Client: One arginine stands out at this site on cytidylate kinase from Candidatus Woesearchaeota archaeon: it pairs with two acidic binder side chains while two binder leucines lie against it.

The target is: MKITISGLAGSGKSTVAKLLAERLNYEYYSLGQLMREIAKERKSTIMELSRKAEKDDSIDRQLDEKQKGIGRKSDNFVMDSRLGFHFIPDSFKIFLDVDVKEAAKRVHRHDRTEEKYNNLDEASEHLERRMQSEKRRYEQYYDIEFPLKEHFDLVIDTTDRKPGEIVGIILEKIKER

The starting minibinder, 77 residues long, is: SMTKAEKLKEILKILYEAQSFVFRKSKKYLKHVEEIEKNNGKPSVVNDFILDPYEDAMERIYELLKIVEELLEEEEQ

Predicted starting complex, target first:
């Protein structure tokens, strides 16, 4: 089975994807691995690639083609990529959702001060701005409305669940198929 | 030497500081991405890719914070 995992910032996507791949004894792929491959092929650092991508789309196309290539040539994998569902349309498409207040705690937890309340507000704002920035780029570059739960075969709320519980839900849904 | 509870409190302090540092890096880079957008630049998924490791690190630190907080609660009972 081909599985793609998308999700909101702070949803625990990478943790869930790795654990799921372990439980299925599947290959694990991530956008980070593909970017490191591109960096090696181009003899560049990730930051140099990021700056180059600001001026031309050759790196974006190479990244897209690597995802498509995995989808065509491989099976029994988990793809940890927000847009993996788009590039591997025959995958089982999972979306991990999270309440913004919980996501904020996961990225900037501070204990017991006035600074704590300001830090949580800052974290919530940061995550919201990141989501809006991603939404604009995915719509502009790929003509995809994101996030849109209709793109996915399974949507899981991670707010009050541990990674093992989330993987358990996924495994049951896979077994039903 | 330090008690177990004192060691756990020191670990919590280090983890809070580390997460705050990574969060500030994430904020700075998102501001860079937004500046590209404002200047009619062509931000890409590659620019967003830089943010993902920061987020993953912050979430992993959060998981450690929860574990250490539970251990400290058990120790102080």
């Amino acid at each position: 089975m081909k599985i793609t995992i998308s999700g909101l910032a702070g949803s625990g996507k990478s943790t869930v994807a790795k654990l799921l791949a372990e439980r299925l004894n599947y290959e694990y792929y991530s956008l980070g691995q593909l970017m490191r491959e591109i960096a090696k092929e181009r003899k560049s650092t990730i930051m140099e690639l990021s700056r180059k991508a600001e001026k031309d789309d050759s790196i974006d196309r190479q990244l897209d083609e690597k995802q498509k290539g995995i989808g065509r040539k491989s099976d029994n994998f988990v793809m940890d990529s927000r847009l993996g569902f788009h590039f591997i349309p025959d995958s089982f498409k999972i979306f991990l959702d999270v309440d913004v207040k919980e996501a904020a705690k996961r990225v900037h937890r501070h204990d017991r001060t006035e600074e704590k309340y300001n830090n949580l507000d800052e974290a919530s704002e940061h995550l919201e701005r990141r989501m809006q920035s991603e939404k604009r780029r995915y719509e502009q570059y790929y003509d995809i409305e994101f996030p849109l739960k209709e793109h996915f075969d399974l949507v899981i709320d991670t707010t009050d669940r541990k990674p093992g519980e989330i993987v358990g839900i996924i495994l049951e849904k896979i077994k039903e198929r | 030497s330090m008690t177990k509870a004192e060691k756990l409190k020191e670990i919590l302090k280090i983890l809070y500081e580390a997460q705050s540092f990574v969060f500030r890096k994430s904020k700075k880079y998102l501001k860079h991405v937004e500046e590209i957008e404002k200047n009619n630049g062509k931000p890409s998924v590659v620019n967003d890719f830089i943010l993902d490791p920061y987020e993953d690190a912050m979430e992993r630190i959060y998981e450690l914070l929860k574990i250490v907080e539970e251990l400290l609660e058990e120790e102080e009972q």

Consultant: That is target Arg130, one of several arginines facing the binder's two helices. All structures and binding outcomes here are computed, not measured. Swapped positions always belong to the binder, and the partners they touch belong to the target.

Client: In helix 2, Asp48 pairs with Arg137 near Glu134, while Glu55 touches Ala9 and Gly10 and pairs with Arg82 and Arg130. Would p.Asp48Arg + p.Glu55Arg make the binder better?

Consultant: Probably not; it looks far worse. No reliable bound arrangement emerges. Two positive charges facing target arginines presumably turn attraction into repulsion.

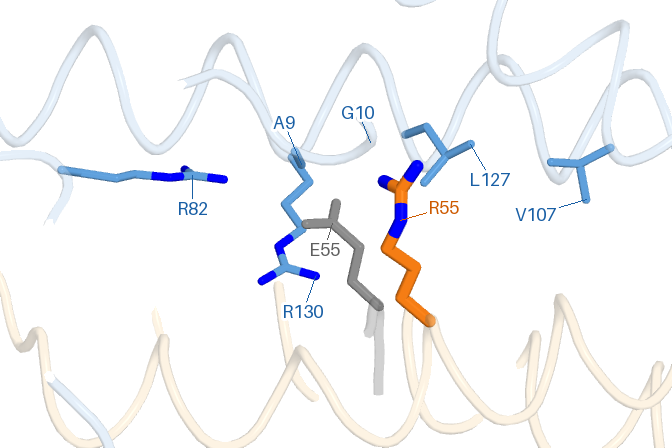
Binder p.Glu55Arg near target Arg82 and Arg130, with the old side chain gray, the new one orange and target residues blue. These views use one predicted model apiece and draw its polar contacts as dashes; the text goes by what most predictions agree on, which may be fewer bonds.

Client: In helix 1, Gln19 hydrogen-bonds to the backbones of Arg106 and Arg109, and Leu30 rests against His126, Arg129 and Arg130. Does p.Gln19Leu + p.Leu30His show enhanced affinity over the working design?

Consultant: No, predicted affinity is diminished. Leu19 touches only Arg109, and His30 loses Arg129. Leucine's side chain cannot hydrogen-bond, which may contribute, and binder Glu55 and Glu59 also release Gly10.

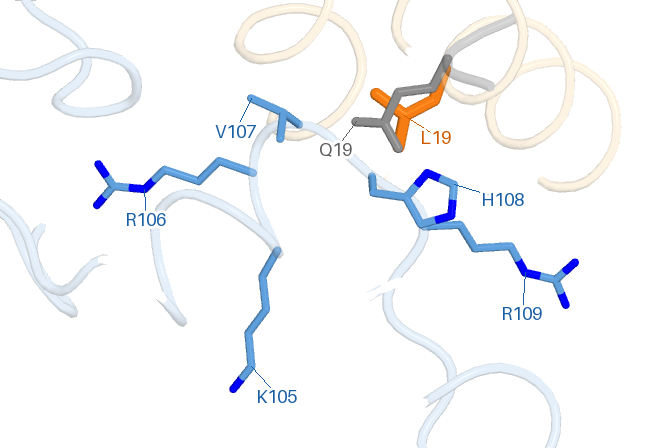
Binder p.Gln19Leu near target Arg106 and Arg109.

Client: Phe23 in helix 1 lies against His108, Glu122, Ala123 and His126, and Glu55 holds its two arginines. Does p.Phe23Gln + p.Glu55Ala leave binding unchanged?

Consultant: Yes, predicted binding is about the same. Gln23 hydrogen-bonds to the Arg109 backbone, and Ala55 keeps only Ala9. New contacts, including a backbone bond from binder Glu59 to Arg106, may offset the losses.

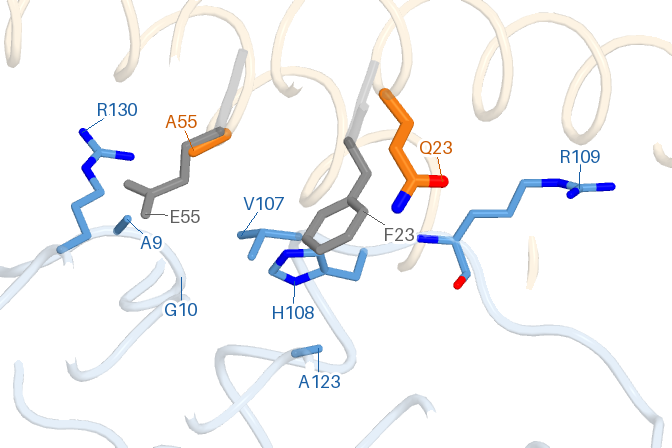
Binder p.Phe23Gln + p.Glu55Ala near target Ala9, His108, Arg109 and Arg130.

Client: Gln19 has those backbone bonds, while Asn47 in helix 2 only grazes Ser50 and Glu54. Should p.Gln19Val + p.Asn47Asp be considered a gain-of-binding variant?

Consultant: No, it is predicted to lose binding heavily, with no dependable pose to inspect. Valine cannot supply glutamine's hydrogen bonds and aspartate might repel Glu54, so either could be responsible.

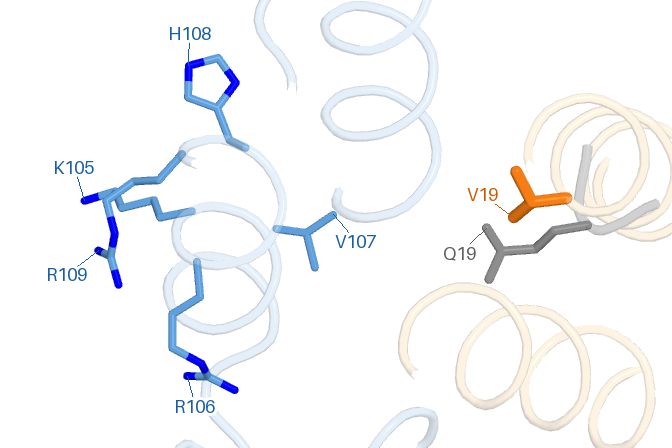
Binder p.Gln19Val near target Arg106, Val107 and Arg109.

Client: Further along helix 2, Asp56 brushes Ser14, and Arg60 sits near the similarly charged Lys18. Would p.Asp56Glu + p.Arg60Ala make the binder better?

Consultant: Probably not; it looks unchanged. Glu56 hydrogen-bonds to Ser14 but approaches Asp80, and Ala60 has no lasting partner. One repulsion may simply replace another.

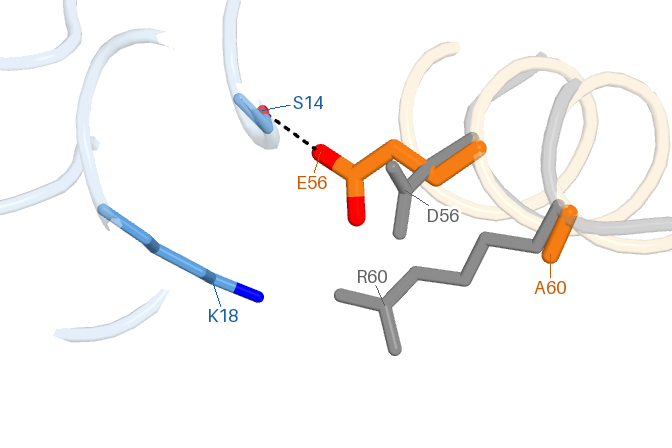
Binder p.Asp56Glu + p.Arg60Ala near target Ser14 and Lys18.

Client: Phe23 has its four neighbours, and Pro43, in the loop between the helices, leans on Arg137. Does p.Phe23Val + p.Pro43Arg enhance affinity?

Consultant: No, modelled affinity is greatly diminished. Val23 reaches only Ala123, while Arg43 hydrogen-bonds to Ser133 and Tyr141. Losing the ring is an incomplete explanation, since the Gln23 variant holds up. Valine may lack glutamine's compensating bond, or arginine may unsettle the loop.

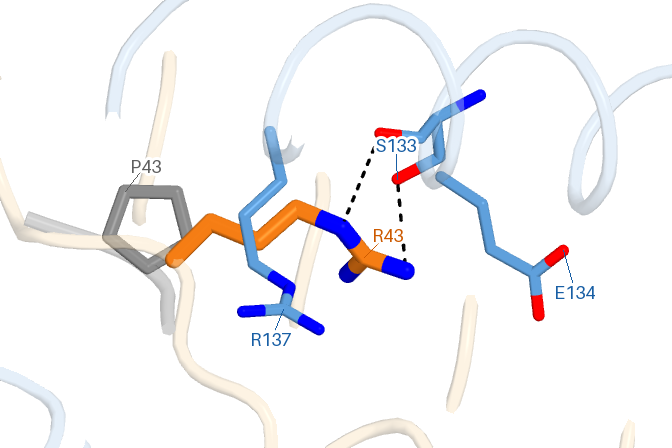
Binder p.Pro43Arg near target Ser133, Glu134 and Arg137.

Client: Lys27 in helix 1 pairs with Glu122 and touches His126, while Pro53 in helix 2 has no regular partner. Does p.Lys27Asp + p.Pro53Asp leave binding unchanged?

Consultant: No, predicted binding goes up, and this becomes the working design. Asp27 hydrogen-bonds to His126 and forms a salt bridge with Arg129; Asp53 has no lasting contact. An acid plausibly suits that basic patch, but removing proline may also steady helix 2.

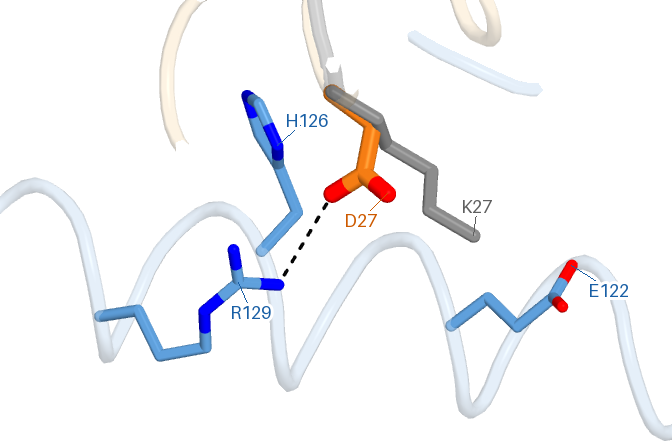
Binder p.Lys27Asp near target Glu122, His126 and Arg129.

Client: Arg24 in helix 1 now pairs with Glu122, and Tyr62 in helix 2 lies across Lys105, Arg106 and Arg109. Is p.Arg24Gln + p.Tyr62Gln a gain-of-binding variant?

Consultant: No, it is expected to lose binding. Gln24 has no stable partner, and Gln62 only skims the target. The lost salt bridge and lost aromatic surface could both matter.

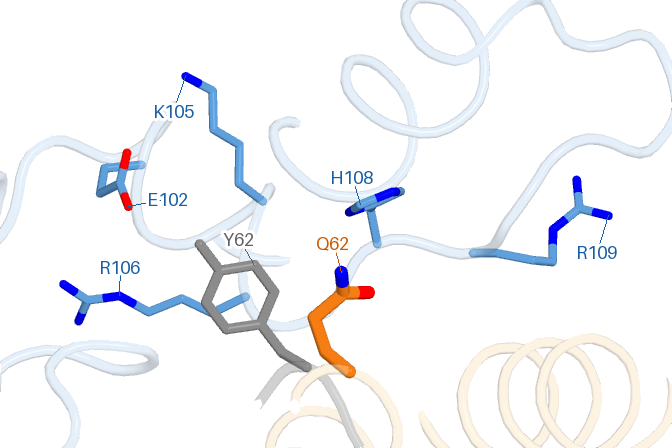
Binder p.Tyr62Gln near target Lys105, Arg106 and Arg109.

Client: Asp27 holds His126 and Arg129, and Tyr62 covers those three basic residues. Would p.Asp27Ser + p.Tyr62Arg make the binder better?

Consultant: Probably not; it looks worse. Ser27 scarcely reaches His126, and Arg62 contacts only Arg106, bonding to its backbone. Removing an acid and adding a positive charge probably suits this basic surface poorly.

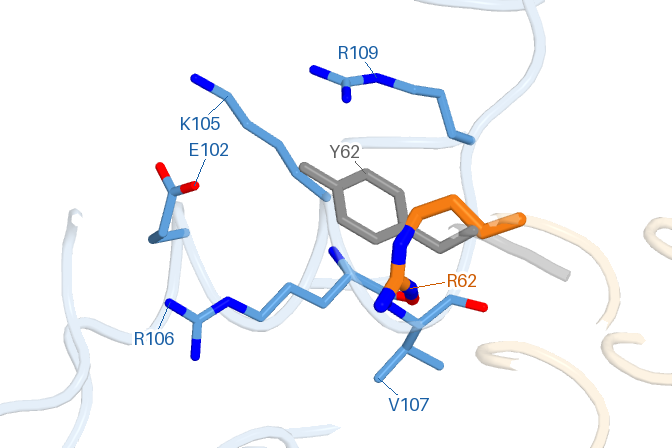
Binder p.Tyr62Arg near target Lys105, Arg106 and Arg109.

Client: Asp27 pairs with Arg129, and Glu69, late in helix 2, with Arg109. Does p.Asp27Glu + p.Glu69Asp show enhanced affinity over the working design?

Consultant: No, computed affinity is comparable. Both salt bridges survive, as does the bond to His126, suggesting that charge matters more than length at these positions.

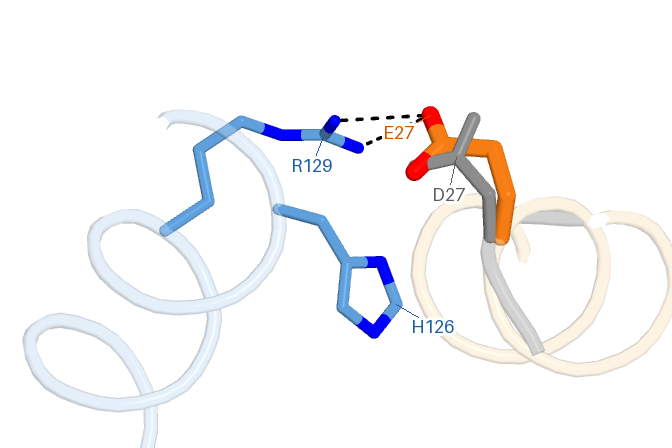
Binder p.Asp27Glu near target His126 and Arg129.

Client: Lys42 in the loop pairs with Asp57 and touches Tyr141, while Tyr62 sits on its basic patch. Does p.Lys42Leu + p.Tyr62Lys leave binding unchanged?

Consultant: No, predicted binding goes down sharply. Leu42 touches Gln140 and Tyr141 but cannot form a salt bridge. Lys62 meets Arg106 and the Lys105 backbone, probably a poor substitute for a broad ring among positive charges.

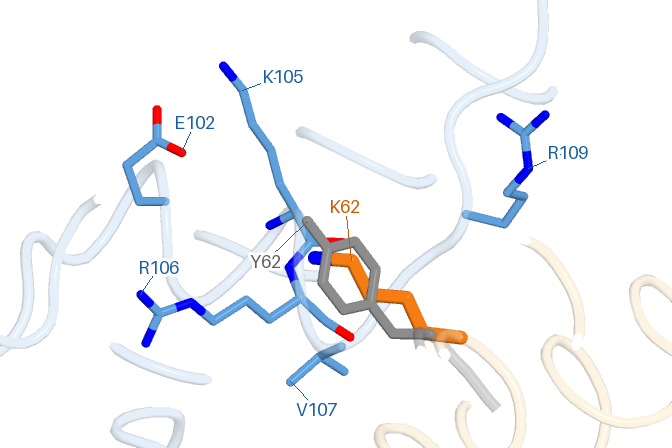
Binder p.Tyr62Lys near target Lys105, Arg106 and Arg109.

Client: In helix 2, Val45 touches Leu31 and Leu63 and bonds through its backbone to Asp60, while Met58 touches Val107. Should p.Val45Leu + p.Met58Ile count as a gain-of-binding variant?

Consultant: No, the predicted effect is neutral. Leu45 keeps the Asp60 bond and shifts to Tyr138 and Tyr142, while Ile58 still meets Val107. The new packing seems about as useful as the old.

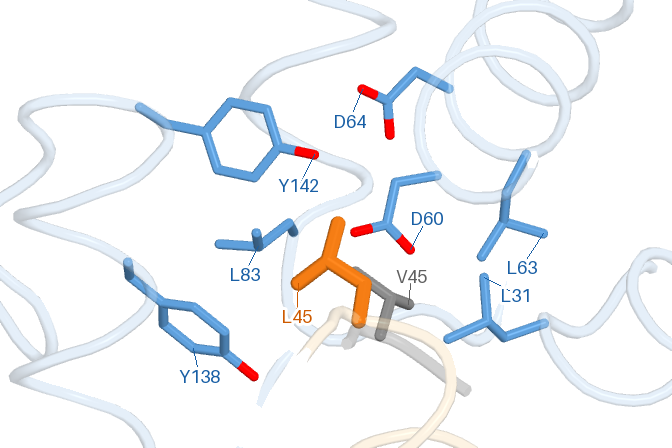
Binder p.Val45Leu near target Asp60, Tyr138 and Tyr142.

Client: With Val45 against Leu31, Asp60 and Leu63, and Met58 against Val107, would p.Val45Gly + p.Met58Ala make the binder better?

Consultant: Probably not; it looks unchanged. Gly45 retains the backbone bond to Asp60, and even Ala58 reaches Val107. Neither position appears to need bulk.

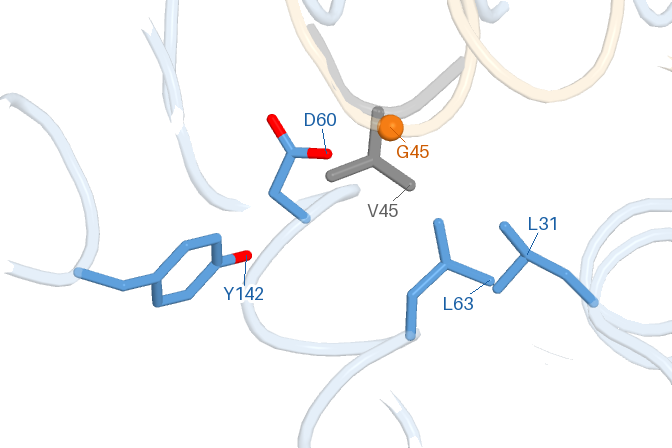
Binder p.Val45Gly near target Leu31, Asp60 and Leu63.

Client: Ile50 in helix 2 rests on Ile46, and Glu69 pairs with Arg109. Does p.Ile50Val + p.Glu69Lys enhance affinity?

Consultant: No, expected affinity is diminished. Val50 moves to Met47, and Lys69 finds no lasting partner. Since the Asp69 variant holds up, charge reversal is a plausible cause, though the altered packing may share the blame.

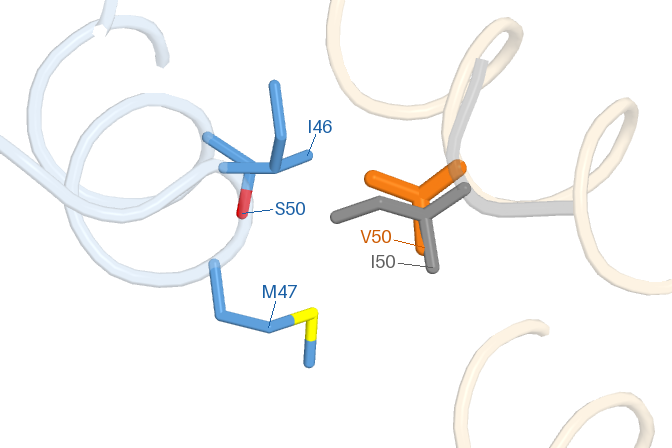
Binder p.Ile50Val near target Ile46 and Met47.

Client: Leu30 lies against His126, Arg129 and Arg130, and Pro43 against Arg137. Does p.Leu30Phe + p.Pro43Tyr leave binding unchanged?

Consultant: No, modelled binding goes down. Both keep their partners, with Phe30 adding Ser133 and Tyr43 a backbone bond to Tyr141, so their own contacts don't explain it. The rings may displace neighbours: binder Ser26 and Glu37 lose hydrogen bonds to His126 and Ser133.

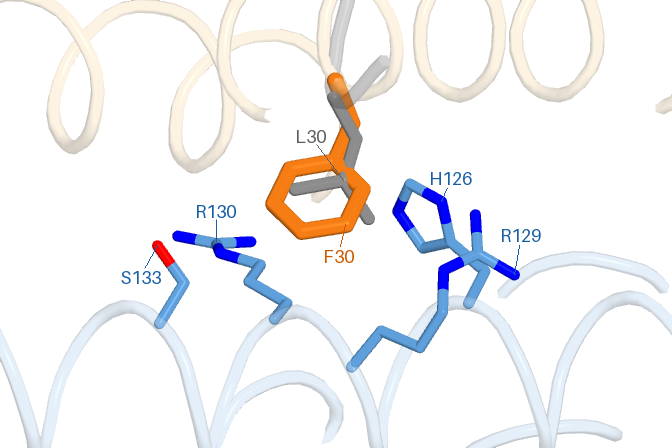
Binder p.Leu30Phe near target His126, Arg129, Arg130 and Ser133.

Client: Leu51 in helix 2 touches Arg130, and Tyr62 spans Lys105, Arg106 and Arg109. Is p.Leu51Asn + p.Tyr62Leu a gain-of-binding variant?

Consultant: No, a large loss is predicted. Asn51 still touches Arg130, and Leu62 loses Lys105. As in every variant replacing Tyr62, binder Gln19 releases Arg106 and Val107. The ring may help seat that region, though polar asparagine could also pack less well against arginine's hydrocarbon stem.

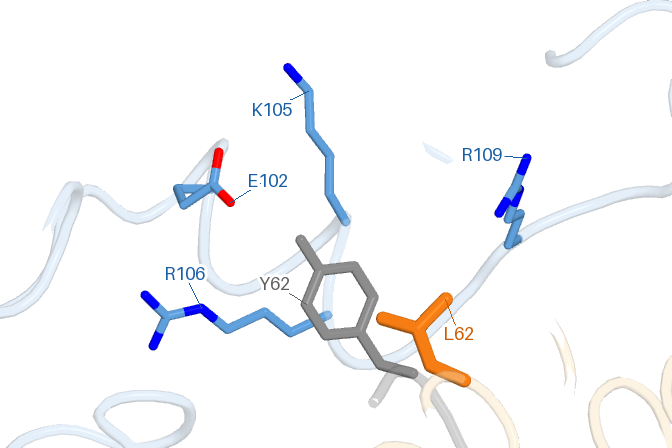
Binder p.Tyr62Leu near target Lys105, Arg106 and Arg109.

Client: Ser20 in helix 1 just brushes His108, and Arg24 pairs with Glu122. Would p.Ser20Pro + p.Arg24Gln make the binder better?

Consultant: Probably not; it looks worse. Pro20 meets Asp111, Gln24 loses the salt bridge, and binder Gln19 rearranges its hydrogen bonds. Proline may distort the helix, although both variants containing Gln24 fare worse, so the missing charge may count too.

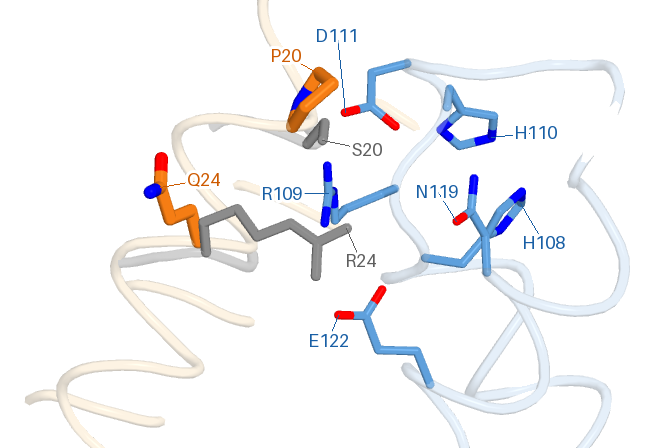
Binder p.Ser20Pro + p.Arg24Gln near target His108, Asp111 and Glu122.

Client: Lys42 pairs with Asp57 and touches Tyr141, and Met58 rests on Val107. Does p.Lys42Arg + p.Met58Ala show enhanced affinity over the working design?

Consultant: Yes, predicted affinity is enhanced, and both swaps are kept. Arg42 pairs with target Asp60 and lies against target Asp56, Asp57 and Tyr141, while Ala58 retains Val107. Arginine's broad charged group may suit this acidic patch. The neutral result for Ala58 alongside Gly45 hints that way, but neither swap is tested alone.

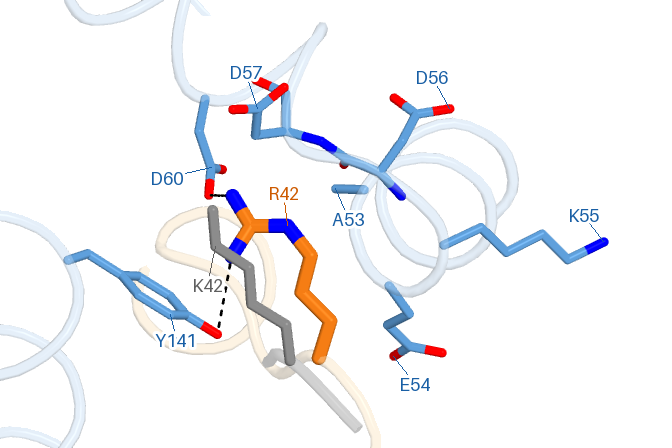
Binder p.Lys42Arg near target Asp56, Asp57, Asp60 and Tyr141.

Client: Which design comes out best overall?

Consultant: The one carrying p.Lys27Asp + p.Lys42Arg + p.Pro53Asp + p.Met58Ala. It is predicted to bind far better than the start, with a confidently modelled interface.

Its sequence is: SMTKAEKLKEILKILYEAQSFVFRKSDKYLKHVEEIEKNNGRPSVVNDFILDDYEDAAERIYELLKIVEELLEEEEQ

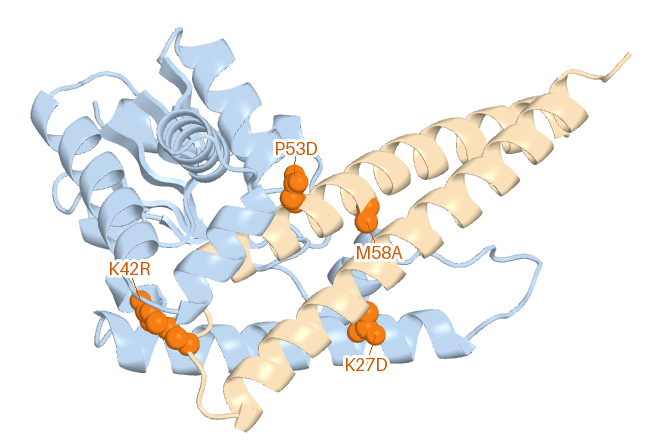
The final complex, with the target pale blue, the binder pale orange and side chains that differ from the start as orange spheres.

Client: So what does this target want from a binder?

Consultant: The predictions favor matching charge patch by patch. That means an acid of either length at binder positions 27 and 69, facing target Arg129 and Arg109. Binder Asp48, Asp52 and Glu55 meet the cluster of target Arg82, Arg130 and Arg137, although one variant does without Glu55. Positive charge suits the acidic spots, with arginine at binder position 42 and possibly 24.

They also favor keeping binder Gln19 for hydrogen bonds to the target backbone, Tyr62 as a ring across basic side chains, leucines at 30 and 51 beside target Arg130, and Pro43 in the loop. Binder positions 45 and 58 can be small.

The models argue against positive charges facing target arginines, hydrophobic replacements for Gln19, aromatic rings at 30 and 43 together, and probably proline within a helix. Because every variant pairs two swaps, each single-position preference remains an inference.